Student: The target is a bacterial PIN domain-containing protein: MKSKSQRIILDTNLWISFLISKNYAQLDEIIFERKCTLIFSEELLNEFLEVIKRPKLRRFFSQEDTENLIETIEEYAEFIDVSSNVEICRDEKDNFLLSLSKDSNADFLLTGDQDLLVLEKFEKTNILKISQFLATQ

The starting minibinder is: QKRFRFYDRFKTLRERIAAVRELIEELREEIIETGDPGDETLYGLLLEGLESLIIELAEEEEANQ

Here is the predicted structure of the unmutated complex.
Amino acid sequence: MKSKSQRIILDTNLWISFLISKNYAQLDEIIFERKCTLIFSEELLNEFLEVIKRPKLRRFFSQEDTENLIETIEEYAEFIDVSSNVEICRDEKDNFLLSLSKDSNADFLLTGDQDLLVLEKFEKTNILKISQFLATQ
Amino acid sequence: QKRFRFYDRFKTLRERIAAVRELIEELREEIIETGDPGDETLYGLLLEGLESLIIELAEEEEANQ
């Protein structure tokens, strides 16, 4: 018998909101209860690291927090080399998430971004809010 | 039981809520000035997170009575 975990992308702003509001229950459910595979890439991790260093976010994230988070991501995430160059959204960051979705065979892209949400699905990837994803199970 | 480990820079929920409110206002001002779609998305997500924090604070204060 084989188990197939769902392959999930969380966009950068969703990660930031979880960490700032301490809504770890949703992350714990996705990773530890549902045993989903988190999908990352070096570009996505670098975007996250750049954002949390911005002055307005700095007071929420120490150097220790950043190091611990990176270690956790490396332990639980699958890192994908992205080669596709999707160009259907106005925002390059949204296009990158779609490229990552394609190259990683992601089952879900979880986001609060309306420009992505209106697509509903991109190739094999369902695009929805995390609250919608958690309600389906 | 495994959980995400994260160092908490705030000692109380009230301090965290105050910091989140300040961030929300800063994002609101930047959205007005720049219209950055990423800031709009984060702003909406943080409003949801703030609501959850406020509920948690009310529960904590009730439990301490």

Tutor: All the structures and binding outcomes here are computed, not measured.

Student: What does Gly38Ala do? In the binder's second helix, the glycine's backbone hydrogen-bonds to target Asn13.

Tutor: The variant ranks lower than the starting design, which stays the incumbent. Its placement on the target is uncertain, so contacts cannot explain why.

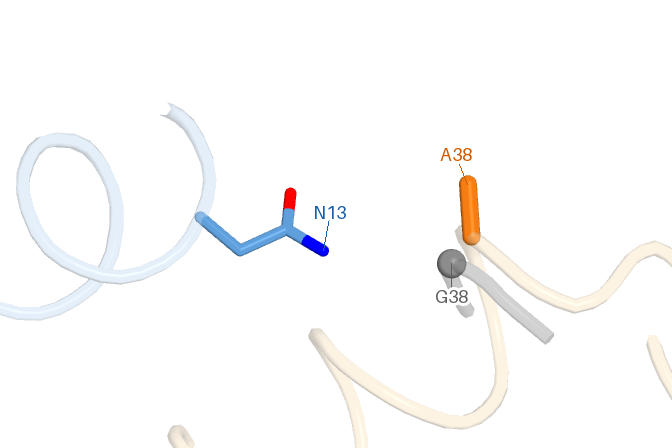
Gly38Ala beside target Asn13, with the old residue in gray, the new in orange and the target in blue. These views use one predicted model apiece and draw its polar contacts as dashes; the discussion ignores those that don't recur across predictions.

Student: Binder Asp8, in a loop, forms a salt bridge with target Lys22. What about Asp8Trp?

Tutor: It is predicted to bind worse. Tryptophan lies against target Lys22 and Tyr24, but the bridge disappears, as do hydrogen bonds from binder Arg16 and Ala19. The added packing probably cannot repay those losses.

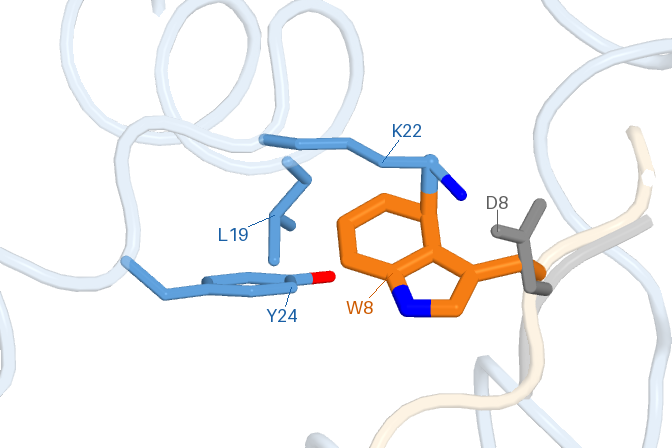
Asp8Trp with target Leu19, Lys22 and Tyr24.

Student: And Arg9His? This loop arginine touches target Arg59 through Ser62 and hydrogen-bonds to Arg59's backbone.

Tutor: The ranking hardly moves, and the incumbent stays. Histidine keeps the hydrogen bond without the packing, which suggests that packing contributes little.

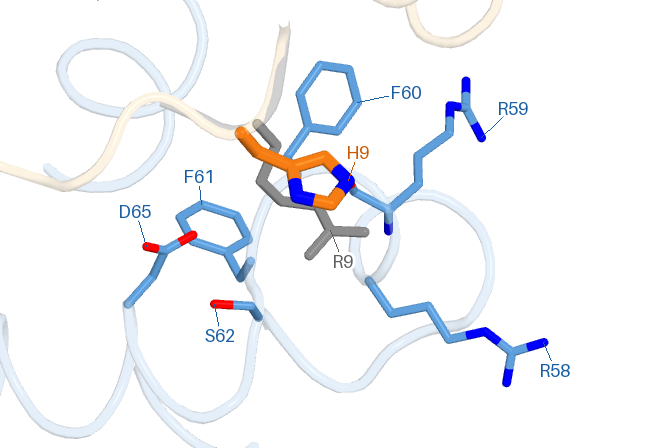
Arg9His with target Arg58 through Ser62 and Asp65.

Student: In the binder's first helix, Arg16 hydrogen-bonds to the backbone of target Ile20 and rests against Lys22. How does Arg16Tyr fare?

Tutor: It is predicted to improve binding and becomes the incumbent. Tyrosine keeps the hydrogen bond and nestles against target Ile20, Lys22 and Phe60, although binder Arg9 loses contacts. Removing a positive charge beside the lysine likely relieves repulsion, while the ring covers nonpolar surface.

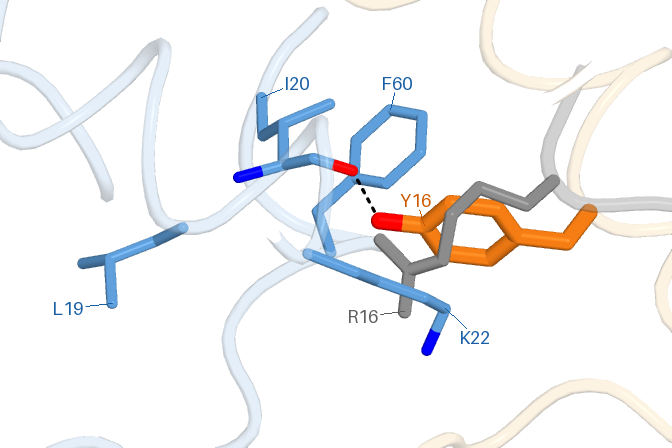
Arg16Tyr among target Leu19, Ile20, Lys22 and Phe60.

Student: What of Leu42Glu, in the second helix, where leucine meets target Ile16 and Ser17?

Tutor: That variant is predicted to bind far worse, and no reliable arrangement of the complex emerges. A plausible cause is the cost of burying a charge against the target's isoleucine.

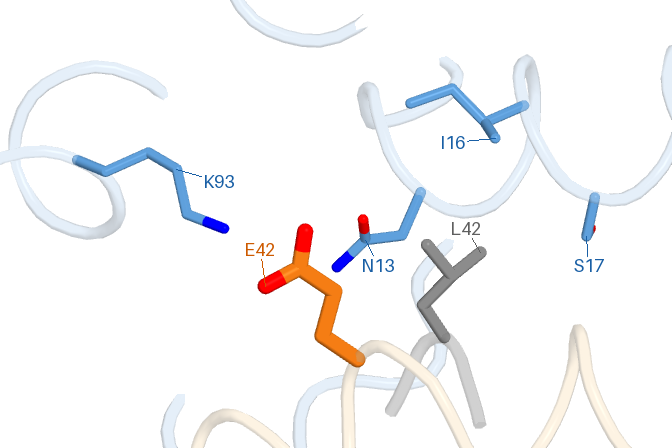
Leu42Glu, laid onto the earlier design's pose, with target Asn13, Ile16, Ser17 and Lys93.

Student: Farther along that helix, Leu53 touches target Ser21 and Lys22. What happens with Leu53Gln?

Tutor: It underperforms in silico. Glutamine touches and hydrogen-bonds to target Ser21 but leaves Lys22. The binder shifts, and its Tyr16 loses target Phe60. Leucine's packing may help keep the binder seated.

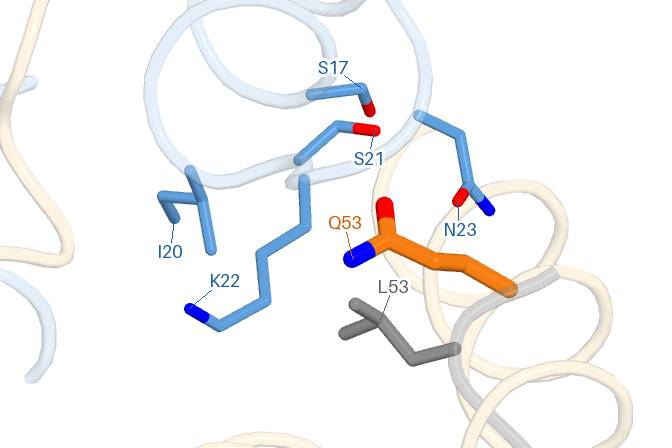
Leu53Gln near target Ile20, Ser21 and Lys22, with the old binder laid onto the new pose.

Student: In the incumbent, Arg9 hydrogen-bonds to target Ser62. What does Arg9Gly do?

Tutor: Predicted binding is about the same, so arginine stays. Glycine makes no lasting contact, while binder Lys2 gains a hydrogen bond to target Tyr76. As with histidine, the arginine side chain looks dispensable.

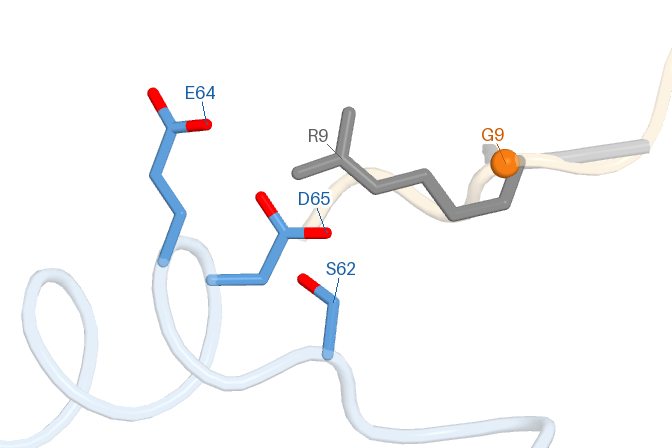
Arg9Gly with target Ser62, Glu64 and Asp65.

Student: And Leu53Asp, replacing the leucine that meets target Ser21 and Lys22?

Tutor: It ranks lower. Aspartate hydrogen-bonds to target Ser21 but gives up the packing. The binder moves, and its Phe4 trades target Trp15 and Ile31 for Asp65 and Asn68. A polar bond seems a poor exchange for leucine's nonpolar bulk.

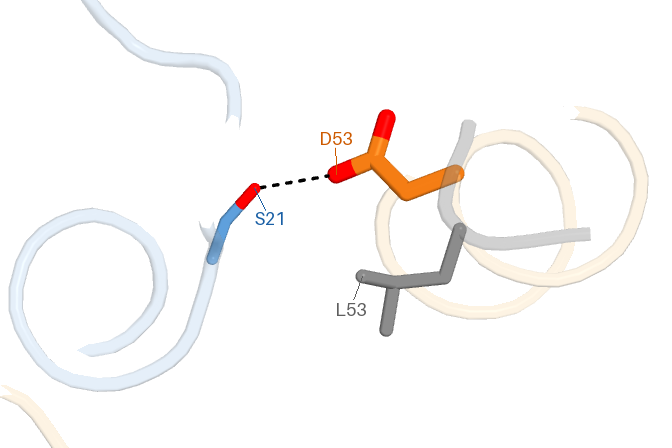
Leu53Asp beside target Ser21, with the old binder laid onto the new pose.

Student: Thr41, in the binder's second helix, sits against target Gly112. How about Thr41Met?

Tutor: The substitution is predicted to impair binding. Methionine reaches target Asp113 as well, but among other rearrangements, binder Asp8 and Tyr16 lose their interactions with target Lys22. The longer side chain may unsettle the fit elsewhere.

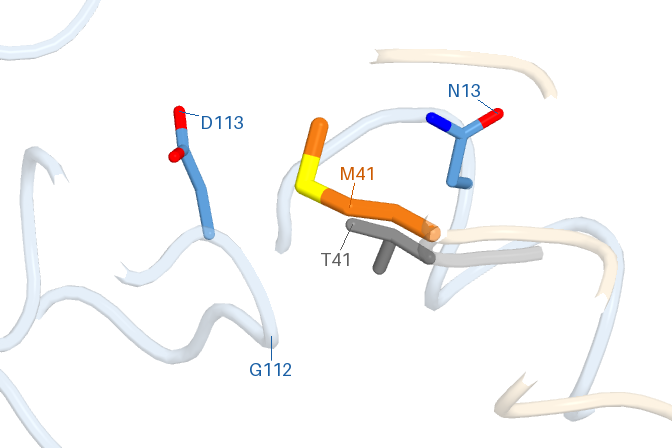
Thr41Met with target Asn13, Gly112 and Asp113.

Student: Ser52, in the same helix, has no consistent contact with the target. What comes of Ser52Asn?

Tutor: This variant outperforms the incumbent in silico and replaces it. Asparagine hydrogen-bonds to the backbone of target Ser21, and binder Arg5 gains contact with target Tyr24. The amide probably spans a gap that serine cannot.

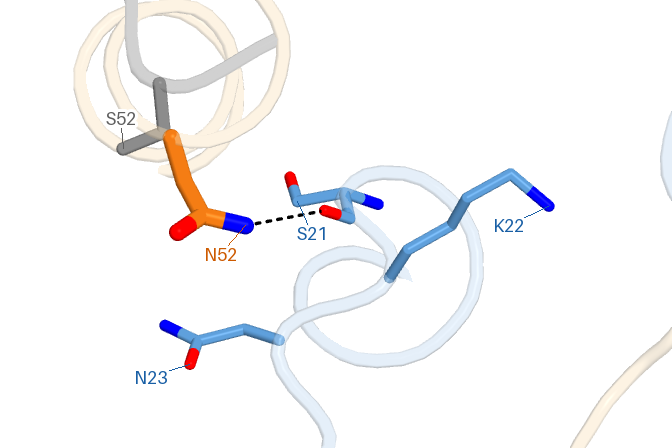
Ser52Asn with target Ser21, Lys22 and Asn23.

Student: What about Glu30Gln? This first-helix glutamate lies against target Lys56 and forms a salt bridge with it.

Tutor: It ranks about level and is not kept. Glutamine hydrogen-bonds to the same lysine, so a neutral polar partner apparently suffices.

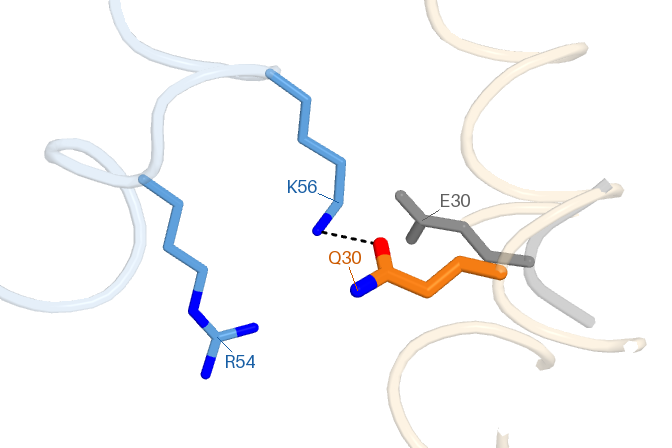
Glu30Gln with target Arg54 and Lys56.

Student: In the binder's loop, Phe6 contacts target Phe61, Asp65, Thr66 and Leu69, and its backbone hydrogen-bonds to Tyr24. How does Phe6Ile do?

Tutor: It is predicted to bind better and is carried forward. Isoleucine keeps the backbone bond and target Phe61 and Asp65, exchanging Thr66 and Leu69 for Leu19. The smaller, branched side chain may fit this largely hydrophobic patch more comfortably.

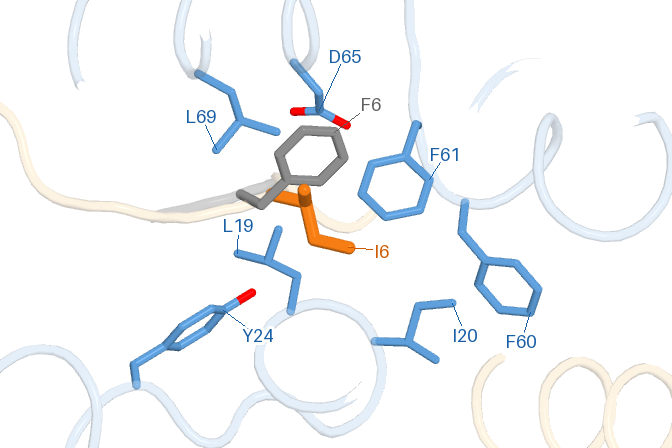
Phe6Ile among target Leu19, Tyr24, Phe61, Asp65 and Leu69.

Student: And Pro37Lys, in the second helix, where proline has no regular partner on the target?

Tutor: Predicted binding is essentially unchanged, so proline stays. Yet lysine forms salt bridges with target Asp91, Asp94, Asp113 and Asp115. Perhaps the cost of stripping water from these charges cancels their attraction.

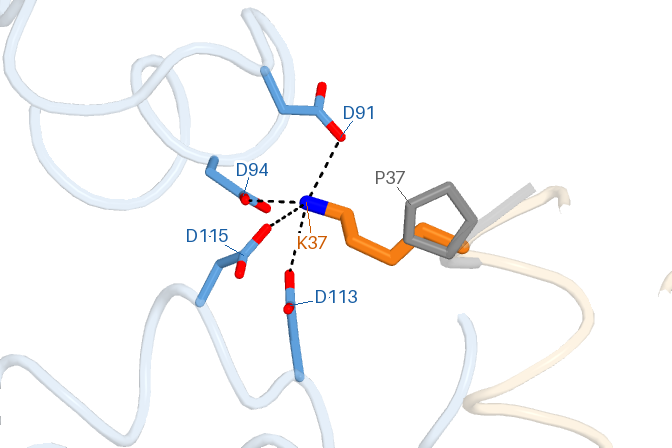
Pro37Lys with target Asp91, Asp94, Asp113 and Asp115.

Student: The backbone of binder loop residue Tyr7 hydrogen-bonds to target Asp65. What does Tyr7Pro do?

Tutor: It ranks lower. Proline touches that aspartate, but the hydrogen bond is gone and neighboring loop contacts rearrange. The likely reason is that proline has no backbone NH to donate and restricts the loop's shape.

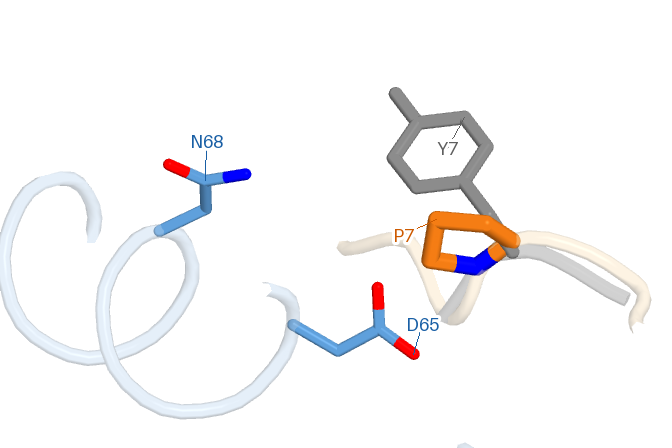
Tyr7Pro with target Asp65 and Asn68.

Student: How about Gly38Asn, at the glycine whose backbone bonds to target Asn13?

Tutor: It roughly ties with the incumbent, which stays. The backbone bond survives. Since the larger asparagine is tolerated, size alone probably does not explain alanine's result in the starting design.

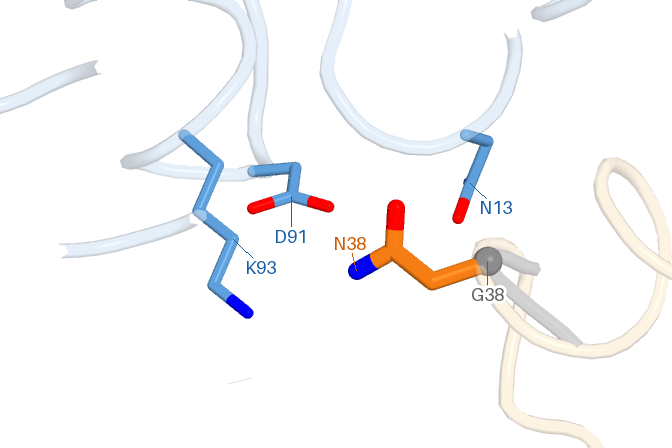
Gly38Asn with target Asn13, Asp91 and Lys93.

Student: What does Leu53Gln do in the present incumbent, where leucine still touches target Ser21 and Lys22?

Tutor: Here it is predicted to bind far worse. Glutamine touches target Ser21 and hydrogen-bonds to its backbone, but again loses Lys22. That points to leucine's packing once more, though the contacts don't explain the larger penalty.

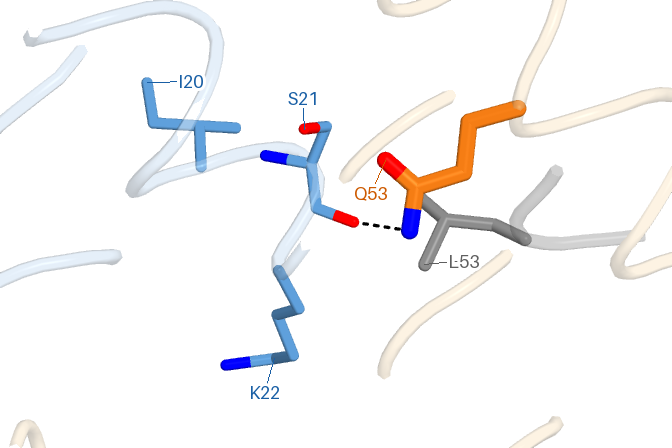
Leu53Gln with target Ile20, Ser21 and Lys22.

Student: Which design ranks highest overall?

Tutor: The one carrying Phe6Ile, Arg16Tyr and Ser52Asn. It is predicted to bind far better than the start, with a confidently modelled interface. Its sequence is: QKRFRIYDRFKTLREYIAAVRELIEELREEIIETGDPGDETLYGLLLEGLENLIIELAEEEEANQ

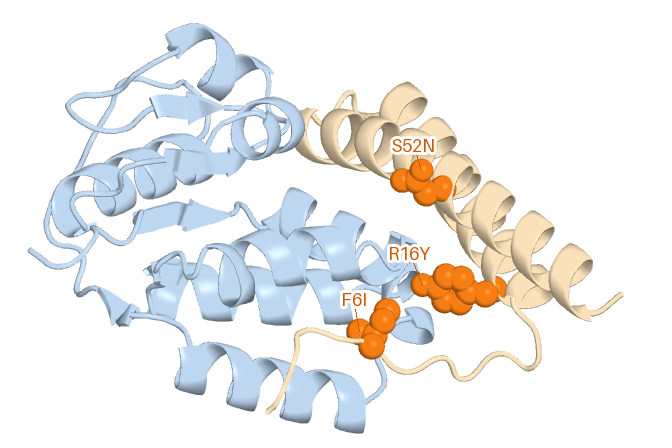
The final complex, with the target pale blue, the binder pale orange and the substituted side chains as orange spheres.

Student: So what does this target want from a binder?

Tutor: The predictions favor hydrophobic packing bordered by polar contacts. In the binder's loop, Phe4, never varied, lies among target Trp15, Ile31, Phe32 and Tyr76. Position 6 favors isoleucine over phenylalanine against target Leu19 and Phe61, and position 7 a backbone able to hydrogen-bond to target Asp65.

In the first helix, they favor an uncharged aromatic, tyrosine, at 16 beside target Ile20, Lys22 and Phe60. Binder Ala19, Val20 and Leu23 also cover that phenylalanine, and Glu22 and Glu26 pair with target Arg59, though no variant tests these. Position 30 accepts glutamate or glutamine opposite target Lys56.

In the second helix, they favor leucines at 42 and 53, which join binder Leu45 and Leu46 along the target's Asn13 to Lys22 stretch. Asparagine is preferred at 52, although its hydrogen bond does not persist in the final model.

They disfavor glutamate at binder position 42, glutamine or aspartate at 53, proline at 7, tryptophan at 8, alanine at 38 and methionine at 41. Extra contacts alone promise little: salt bridges from position 37 bring no predicted gain, and hydrogen bonds from 53 do not make up for its leucine.